The nanobody covered a largely helical face of a type II peptidyl carrier protein from Streptomycetaceae. Methionine, valine and isoleucine side chains formed a hydrophobic patch there, bordered by two glutamates and a neighbouring loop.

Target sequence: MWDHKFETLLRDRLPGLDADAPLTEDLPLAAFGLDSMATVGLIVAIEEDYGTPLPDDAVTPANFITPGTVWELVSSLDGAGR

Starting nanobody sequence: QVQLQESGGGLVQAGGSLRLSCAASGYTFSILKRGWYRQAPGKEREFVAAILADGTISYADSVKGRFTISRDNAKNTVYLQMNSLKPEDTAVYYCAAIAEIGGVWYRYWGQGTQVTVSS

Co-folded model of the target and the binder:
Amino acid sequence: MWDHKFETLLRDRLPGLDADAPLTEDLPLAAFGLDSMATVGLIVAIEEDYGTPLPDDAVTPANFITPGTVWELVSSLDGAGR
Amino acid sequence: QVQLQESGGGLVQAGGSLRLSCAASGYTFSILKRGWYRQAPGKEREFVAAILADGTISYADSVKGRFTISRDNAKNTVYLQMNSLKPEDTAVYYCAAIAEIGGVWYRYWGQGTQVTVSS
Repeated sequence: MWDHKFETLLRDRLPGLDADAPLTEDLPLAAFGLDSMATVGLIVAIEEDYGTPLPDDAVTPANFITPGTVWELVSSLDGAGR
Repeated sequence: QVQLQESGGGLVQAGGSLRLSCAASGYTFSILKRGWYRQAPGKEREFVAAILADGTISYADSVKGRFTISRDNAKNTVYLQMNSLKPEDTAVYYCAAIAEIGGVWYRYWGQGTQVTVSS
């Protein structure tokens, strides 16, 4: 389960999702306003907050389909230290 | 395929200014994002600034108020104006772009340009 920081960051990019509606793990983000530009904006917000660029192969629409897939990507950044 | 060419790096004293440029060329349908990242010795590459195709701009907290990203779409070039430079800003600065070609996204990096801020 993700934290409040991630939930706020993601909700800011979902104008179609009411503020009191649940952000579920399988919610189809594109249906709630996450188009290509919003997705790139989300990438920038993640990189700004976590301080590191996403891996090049993670910069793909497939990683931004649901909150669950985005959270998996974000969680891997904490472990990117080798 | 997009090519990114950086320029404007160098040696400057603390408190000084530099302007970095990053020209993009090659085949592309659209560039969704242009940005600047930096990597100091022994550290991971970090976000500095970005400008999206719609004009949205973002900065890392460590550079807000000192650095300004801008673009010239006619020249396919983005700039990073760096003012009030500190020794902590010493790094290799990379420009990057996200391009969309046929629904597929590609991230491109420049070669990097060294910025050295002496105290």

The patch included target M37, V40, I43 and V44, the acidic edge comprised E47 and E48, and the adjoining stretch ran from G51 to P61. Residues are numbered sequentially along each chain, without an antibody numbering scheme. All structures were computed, and the effect of each substitution was inferred from the predicted interface rather than measured. Each trial altered the parent sequence, meaning the best nanobody up to that point.

## Trial 1: D54V and E100Y

Binder D54 in CDR2 lay against target M37, while E100 in CDR3 only grazed target S36. The D54V/E100Y variant was classed as sharply lowering predicted affinity. It could not be placed reliably on the target, and the modest original contacts did not explain so large a loss.

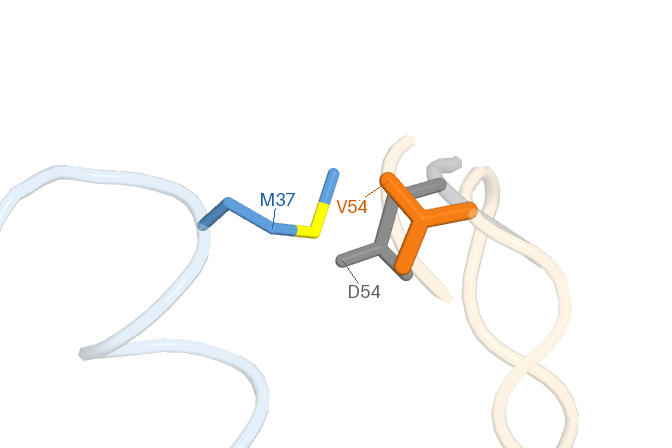
Binder D54V beside target M37, with the old side chain gray, the new one orange and the target blue. Here and below, any dashes link polar atoms that lie close in one sampled model; the text follows the consensus of the predictions, so the two can differ.

## Trial 2: K33H, A50L and R107F

Binder K33 and R107 both formed salt bridges with target E47. K33 also touched target V40 and V44, A50 touched V44, and R107 hydrogen-bonded to the target L54 backbone. Introducing K33H, A50L and R107F greatly lowered predicted affinity. No dependable binding mode emerged. Removing both positive partners of E47 may have been costly, as may crowding by the leucine.

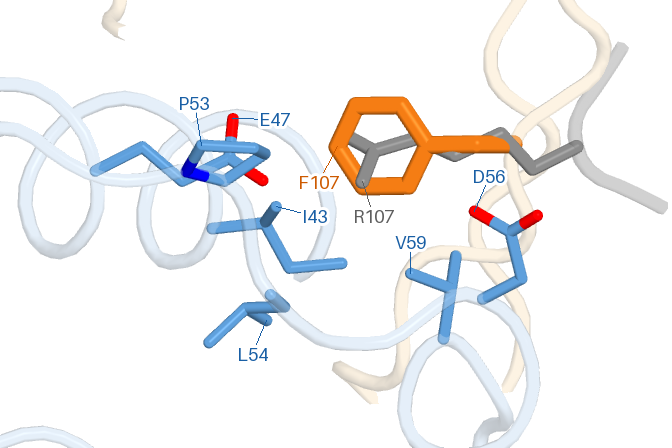
Binder R107F, overlaid on the parent pose, near target E47, L54 and D56.

## Trial 3: W105V

Binder W105 in CDR3 spanned target S36, T39, V40, I43, V59, T60 and P61. Relative to the parent sequence, W105V made the nanobody a far poorer predicted binder. Its placement became uncertain, probably because valine was too small to fill the space between helix and loop.

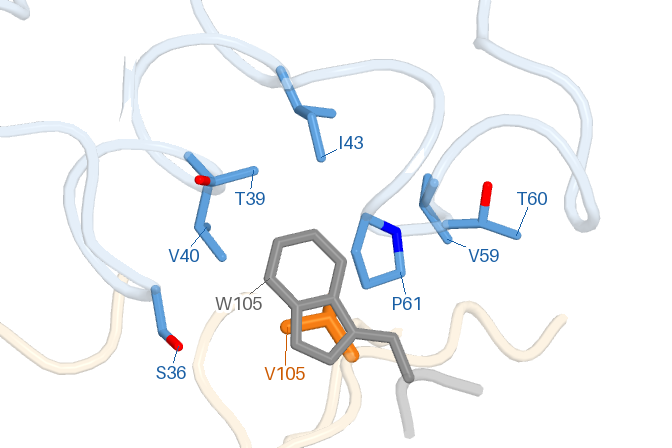
Binder W105V among target T39, V40, I43, V59 and P61.

## Trial 4: K33R, A53V and S58G

Binder K33 contacted target V40, V44 and E47, A53 touched target M37, and S58 hydrogen-bonded to target E48. Against the target, the K33R/A53V/S58G variant was predicted to perform far worse than the parent sequence. No convincing complex was obtained. A bulkier charged group beside the valines or the missing hydroxyl could have contributed, but the effects were not separable.

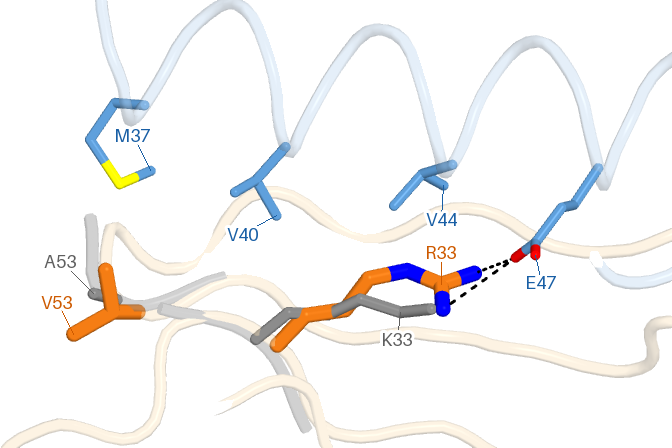
Binder K33R and A53V with target M37, V40, V44 and E47.

## Trial 5: W105F

W105F put a smaller aromatic ring where the binder's tryptophan lay between the target's helix and loop. The binder bearing it was predicted to engage the target more tightly than the parent sequence, and the substitution was carried forward. F105 touched the same target residues, while binder E100 gained a hydrogen bond to target S36. The phenyl ring apparently supplied the bulk that valine lacked while letting CDR3 settle more favorably.

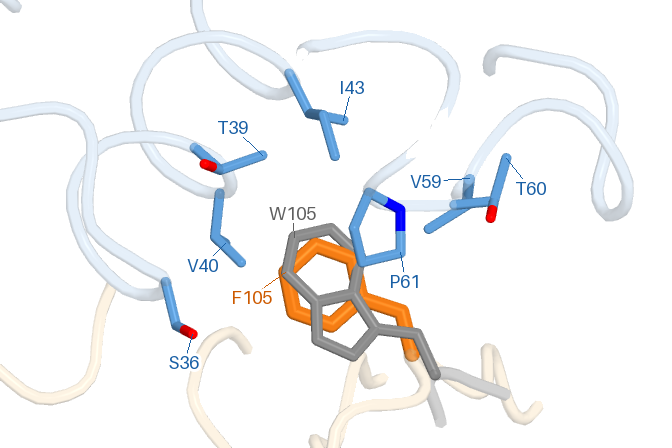
Binder W105F among target S36, T39, V40, I43, V59 and P61.

## Trial 6: D54K

D54K reversed the charge of a binder residue resting on target M37. Modeling suggested that the binder retained about the same affinity, and the parent sequence was kept. K54 still touched M37, and binder L52 gained contact with target V40. Charge at position 54 seemed to matter little.

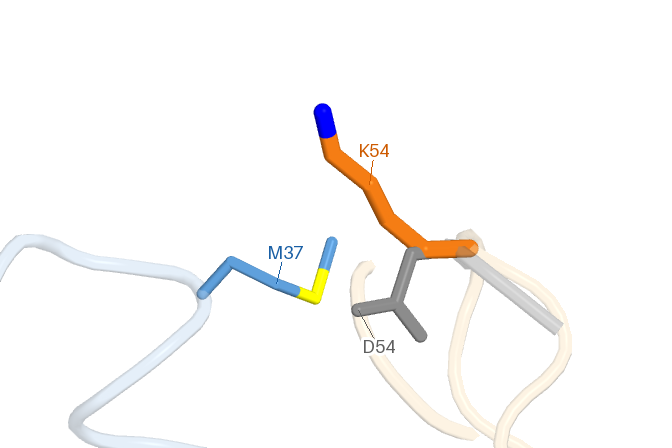
Binder D54K beside target M37.

## Trial 7: L32M, Y59H and R107Q

Binder L32 in CDR1 covered target S36, M37 and V40, Y59 brushed target E48, and R107 bonded to target E47 and L54. The L32M/Y59H/R107Q variant was classed as enhancing predicted affinity and became the parent sequence. M32 and H59 kept their predecessors' contacts. Q107 retained the L54 backbone bond and exchanged the salt bridge for a hydrogen bond to target D56, while binder D54 left M37. Either the new bond or methionine's flexibility might have helped, but neither was tested alone.

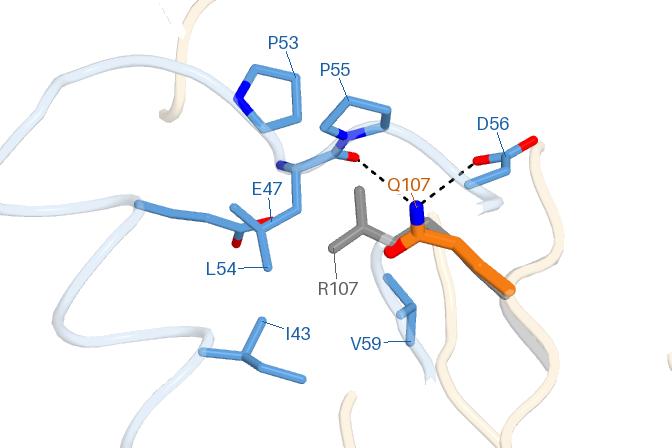
Binder R107Q near target E47, L54 and D56.

## Trial 8: V104E

Binder V104 in CDR3 had no persistent contact with the target. Introducing V104E raised predicted affinity, and the substitution was retained. E104 hydrogen-bonded to target T60, and binder F105 gained packing against target I43 and T60, although Q107 lost its bond to target L54. The carboxylate probably anchored CDR3 and steadied the adjacent ring.

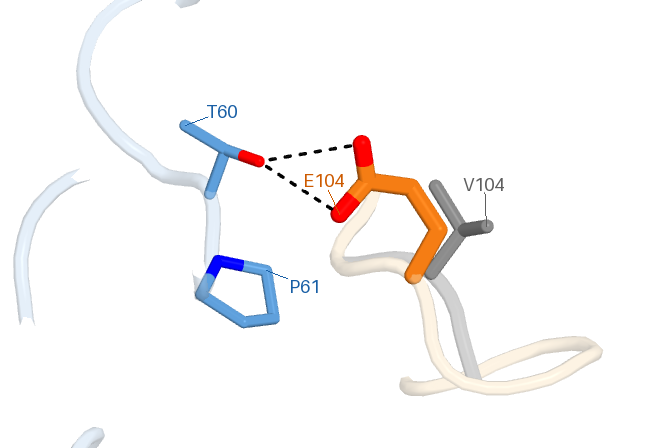
Binder V104E beside target T60 and P61.

## Trial 9: M32F

Binder M32 lay over target S36, M37 and V40. Relative to the parent sequence, M32F gave a much poorer predicted binder. No reliable arrangement was found, and the rigid ring may not have fitted a site that accepted leucine and methionine.

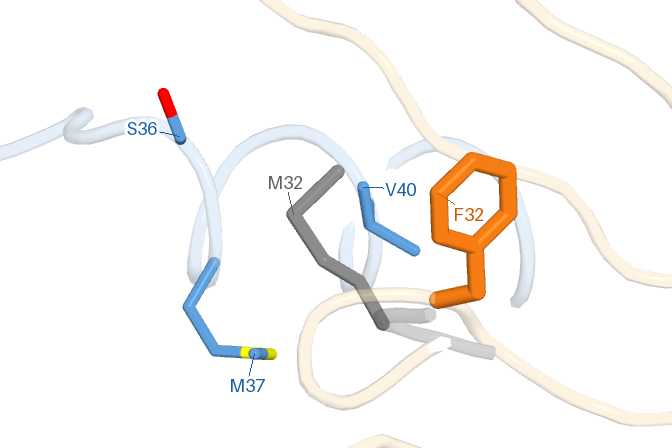
Binder M32F, overlaid on the parent pose, with target S36, M37 and V40.

## Trial 10: E104V, F105W and Q107R

Binder E104 bonded to target T60, F105 sat between helix and loop, and Q107 bonded to target D56. The E104V/F105W/Q107R variant, which restored the starting CDR3, was predicted to perform far worse than the parent sequence. R107 recovered its bonds to target E47 and L54, but the T60 bond disappeared and W105 missed target V40 and I43. Binder I98 and E100 also lost target V40 and S36, respectively. These losses plausibly outweighed the regained salt bridge.

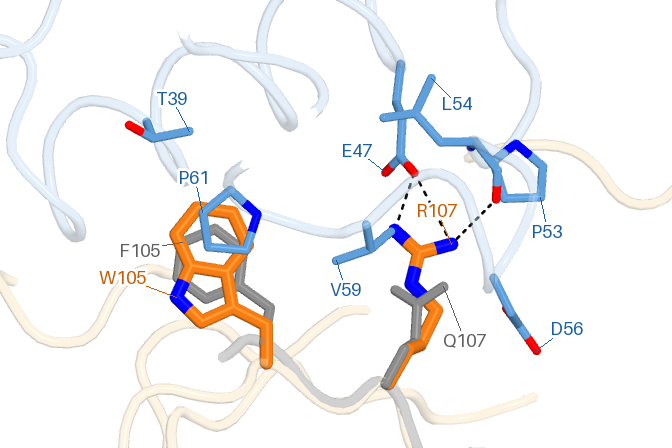
Binder F105W and Q107R with target T39, E47, L54, V59 and P61.

## Trial 11: M32Y and S58E

Binder M32 touched target S36, M37 and V40, whereas S58 only skirted target V44 and E48. The binder bearing M32Y and S58E was expected to engage the target far less tightly than the parent sequence. Its position could not be resolved. Another ring at position 32 and a negative charge near E48 were both plausible causes.

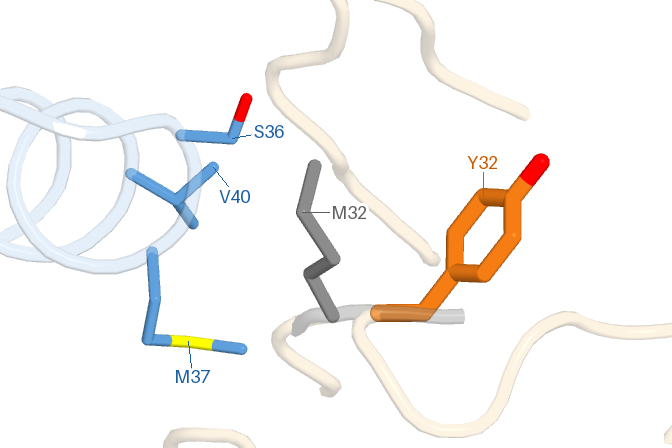
Binder M32Y, overlaid on the parent pose, with target S36, M37 and V40.

## Trial 12: L52Y

Binder L52 in CDR2 made glancing contact with target V40, G41 and V44. Modeling suggested that, upon L52Y, the binder lost much of its affinity. Y52 pressed against target M37, V40 and G41, but binder A50 lost target V44, and binder F47 lost its backbone hydrogen bond with target G51. The larger side chain may have levered the neighbouring interface apart.

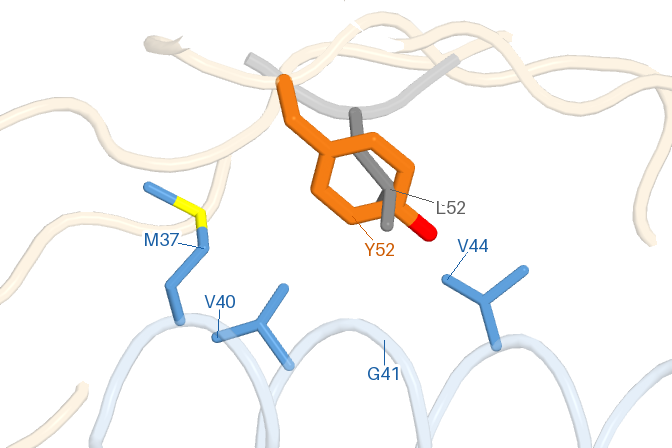
Binder L52Y with target M37, V40, G41 and V44.

## Trial 13: E100Q and F105Q

Binder E100 hydrogen-bonded to target S36, and F105 contacted a cluster including target V40, I43 and V59. The E100Q/F105Q variant was classed as strongly lowering predicted affinity. It had no trustworthy placement. Loss of the ring was the likelier cause, given the W105V result, although E100Q could have contributed.

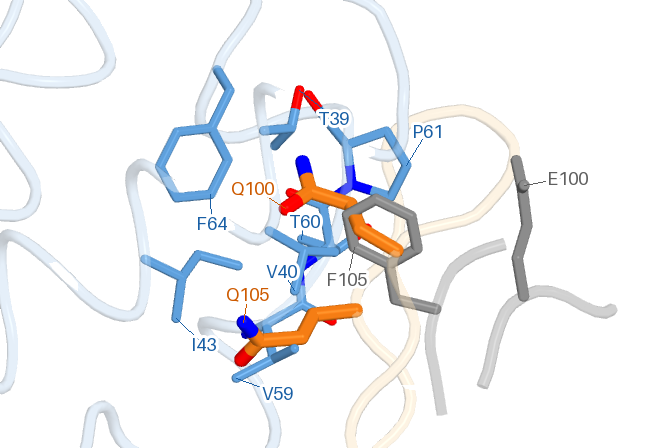
Binder F105Q and E100Q, overlaid on the parent pose, near target V40, I43, V59 and F64.

## Trial 14: K33M and Q107R

Binder K33 lay across target V40 and V44 and paired with E47, while Q107 bonded to target D56. Introducing K33M and Q107R raised predicted affinity, and both entered the parent sequence. M33 kept the valine contacts, and R107 took over the E47 salt bridge while resting against D56. Binder D61 no longer lay close to the like-charged target E48, and binder I98 lost target I43. The pair may have divided the work well, with an uncharged chain over the hydrophobic patch and one positive partner for E47.

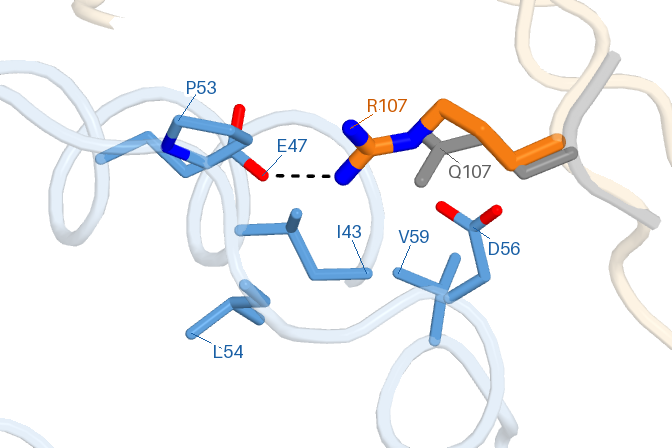
Binder Q107R near target E47, L54 and D56.

## Trial 15: M33K, H59Y and E104I

Binder M33 covered target V40 and V44, H59 grazed target E48, and E104 bonded to target T60. Relative to the parent sequence, M33K, H59Y and E104I produced a far poorer predicted binder. K33 touched the valines without forming a salt bridge, Y59 remained peripheral, and I104 made no lasting contact. An unpaired charge and the lost T60 bond probably outweighed a new hydrogen bond from binder S58 to E48.

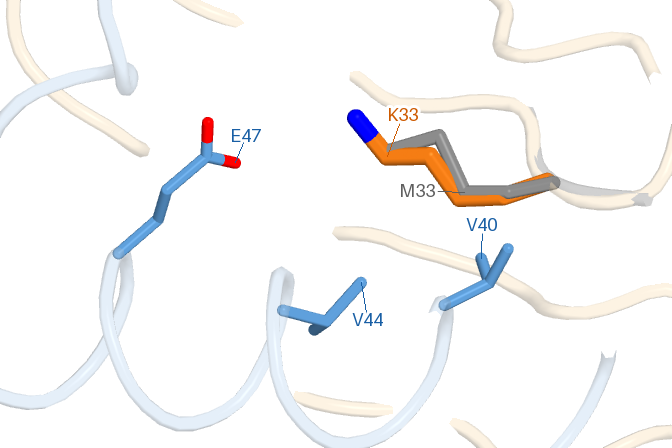
Binder M33K with target V40, V44 and E47.

## Trial 16: M32E

Binder M32 still rested on target S36, M37 and V40. Against the target, the M32E variant was predicted to perform worse than the parent sequence. E32 kept only V40, and binder F105 lost S36. A carboxylate presumably suited this mostly nonpolar site less well than methionine.

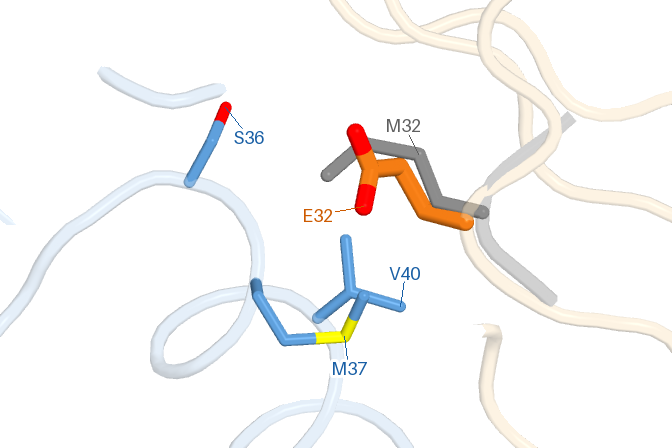
Binder M32E with target S36, M37 and V40.

## What the target favored

The best design came from trial 14 and was predicted to bind far better than the start. It carried L32M, K33M, Y59H, V104E and W105F.

Final sequence: QVQLQESGGGLVQAGGSLRLSCAASGYTFSIMMRGWYRQAPGKEREFVAAILADGTISHADSVKGRFTISRDNAKNTVYLQMNSLKPEDTAVYYCAAIAEIGGEFYRYWGQGTQVTVSS

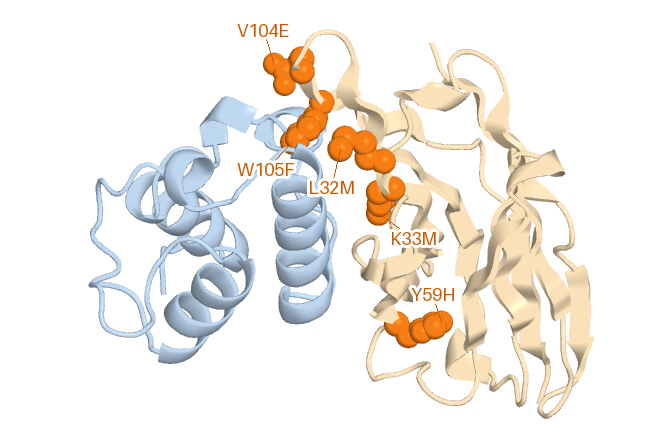
The final complex, with the target pale blue, the binder pale orange and side chains that differ from the start as orange spheres.

The predictions favored an aromatic ring at binder position 105, preferably phenylalanine, between the target's helix and loop. Around it, glutamates at 100 and 104 hydrogen-bonded to target S36 and T60. The best combination placed flexible, nonpolar methionines at 32 and 33 over target M37, V40 and V44, with arginine at 107 meeting target E47. Binder framework residues Y37, R45, F47 and W109, which were never varied, covered the region around target E47, P53 and D56.

The predictions disfavored a ring or a negative charge at binder position 32, tyrosine at 52, and loss of the ring at 105. Variants that replaced E104 with a hydrophobic residue or removed both positive partners of target E47 also fared poorly, although those changes were made alongside others.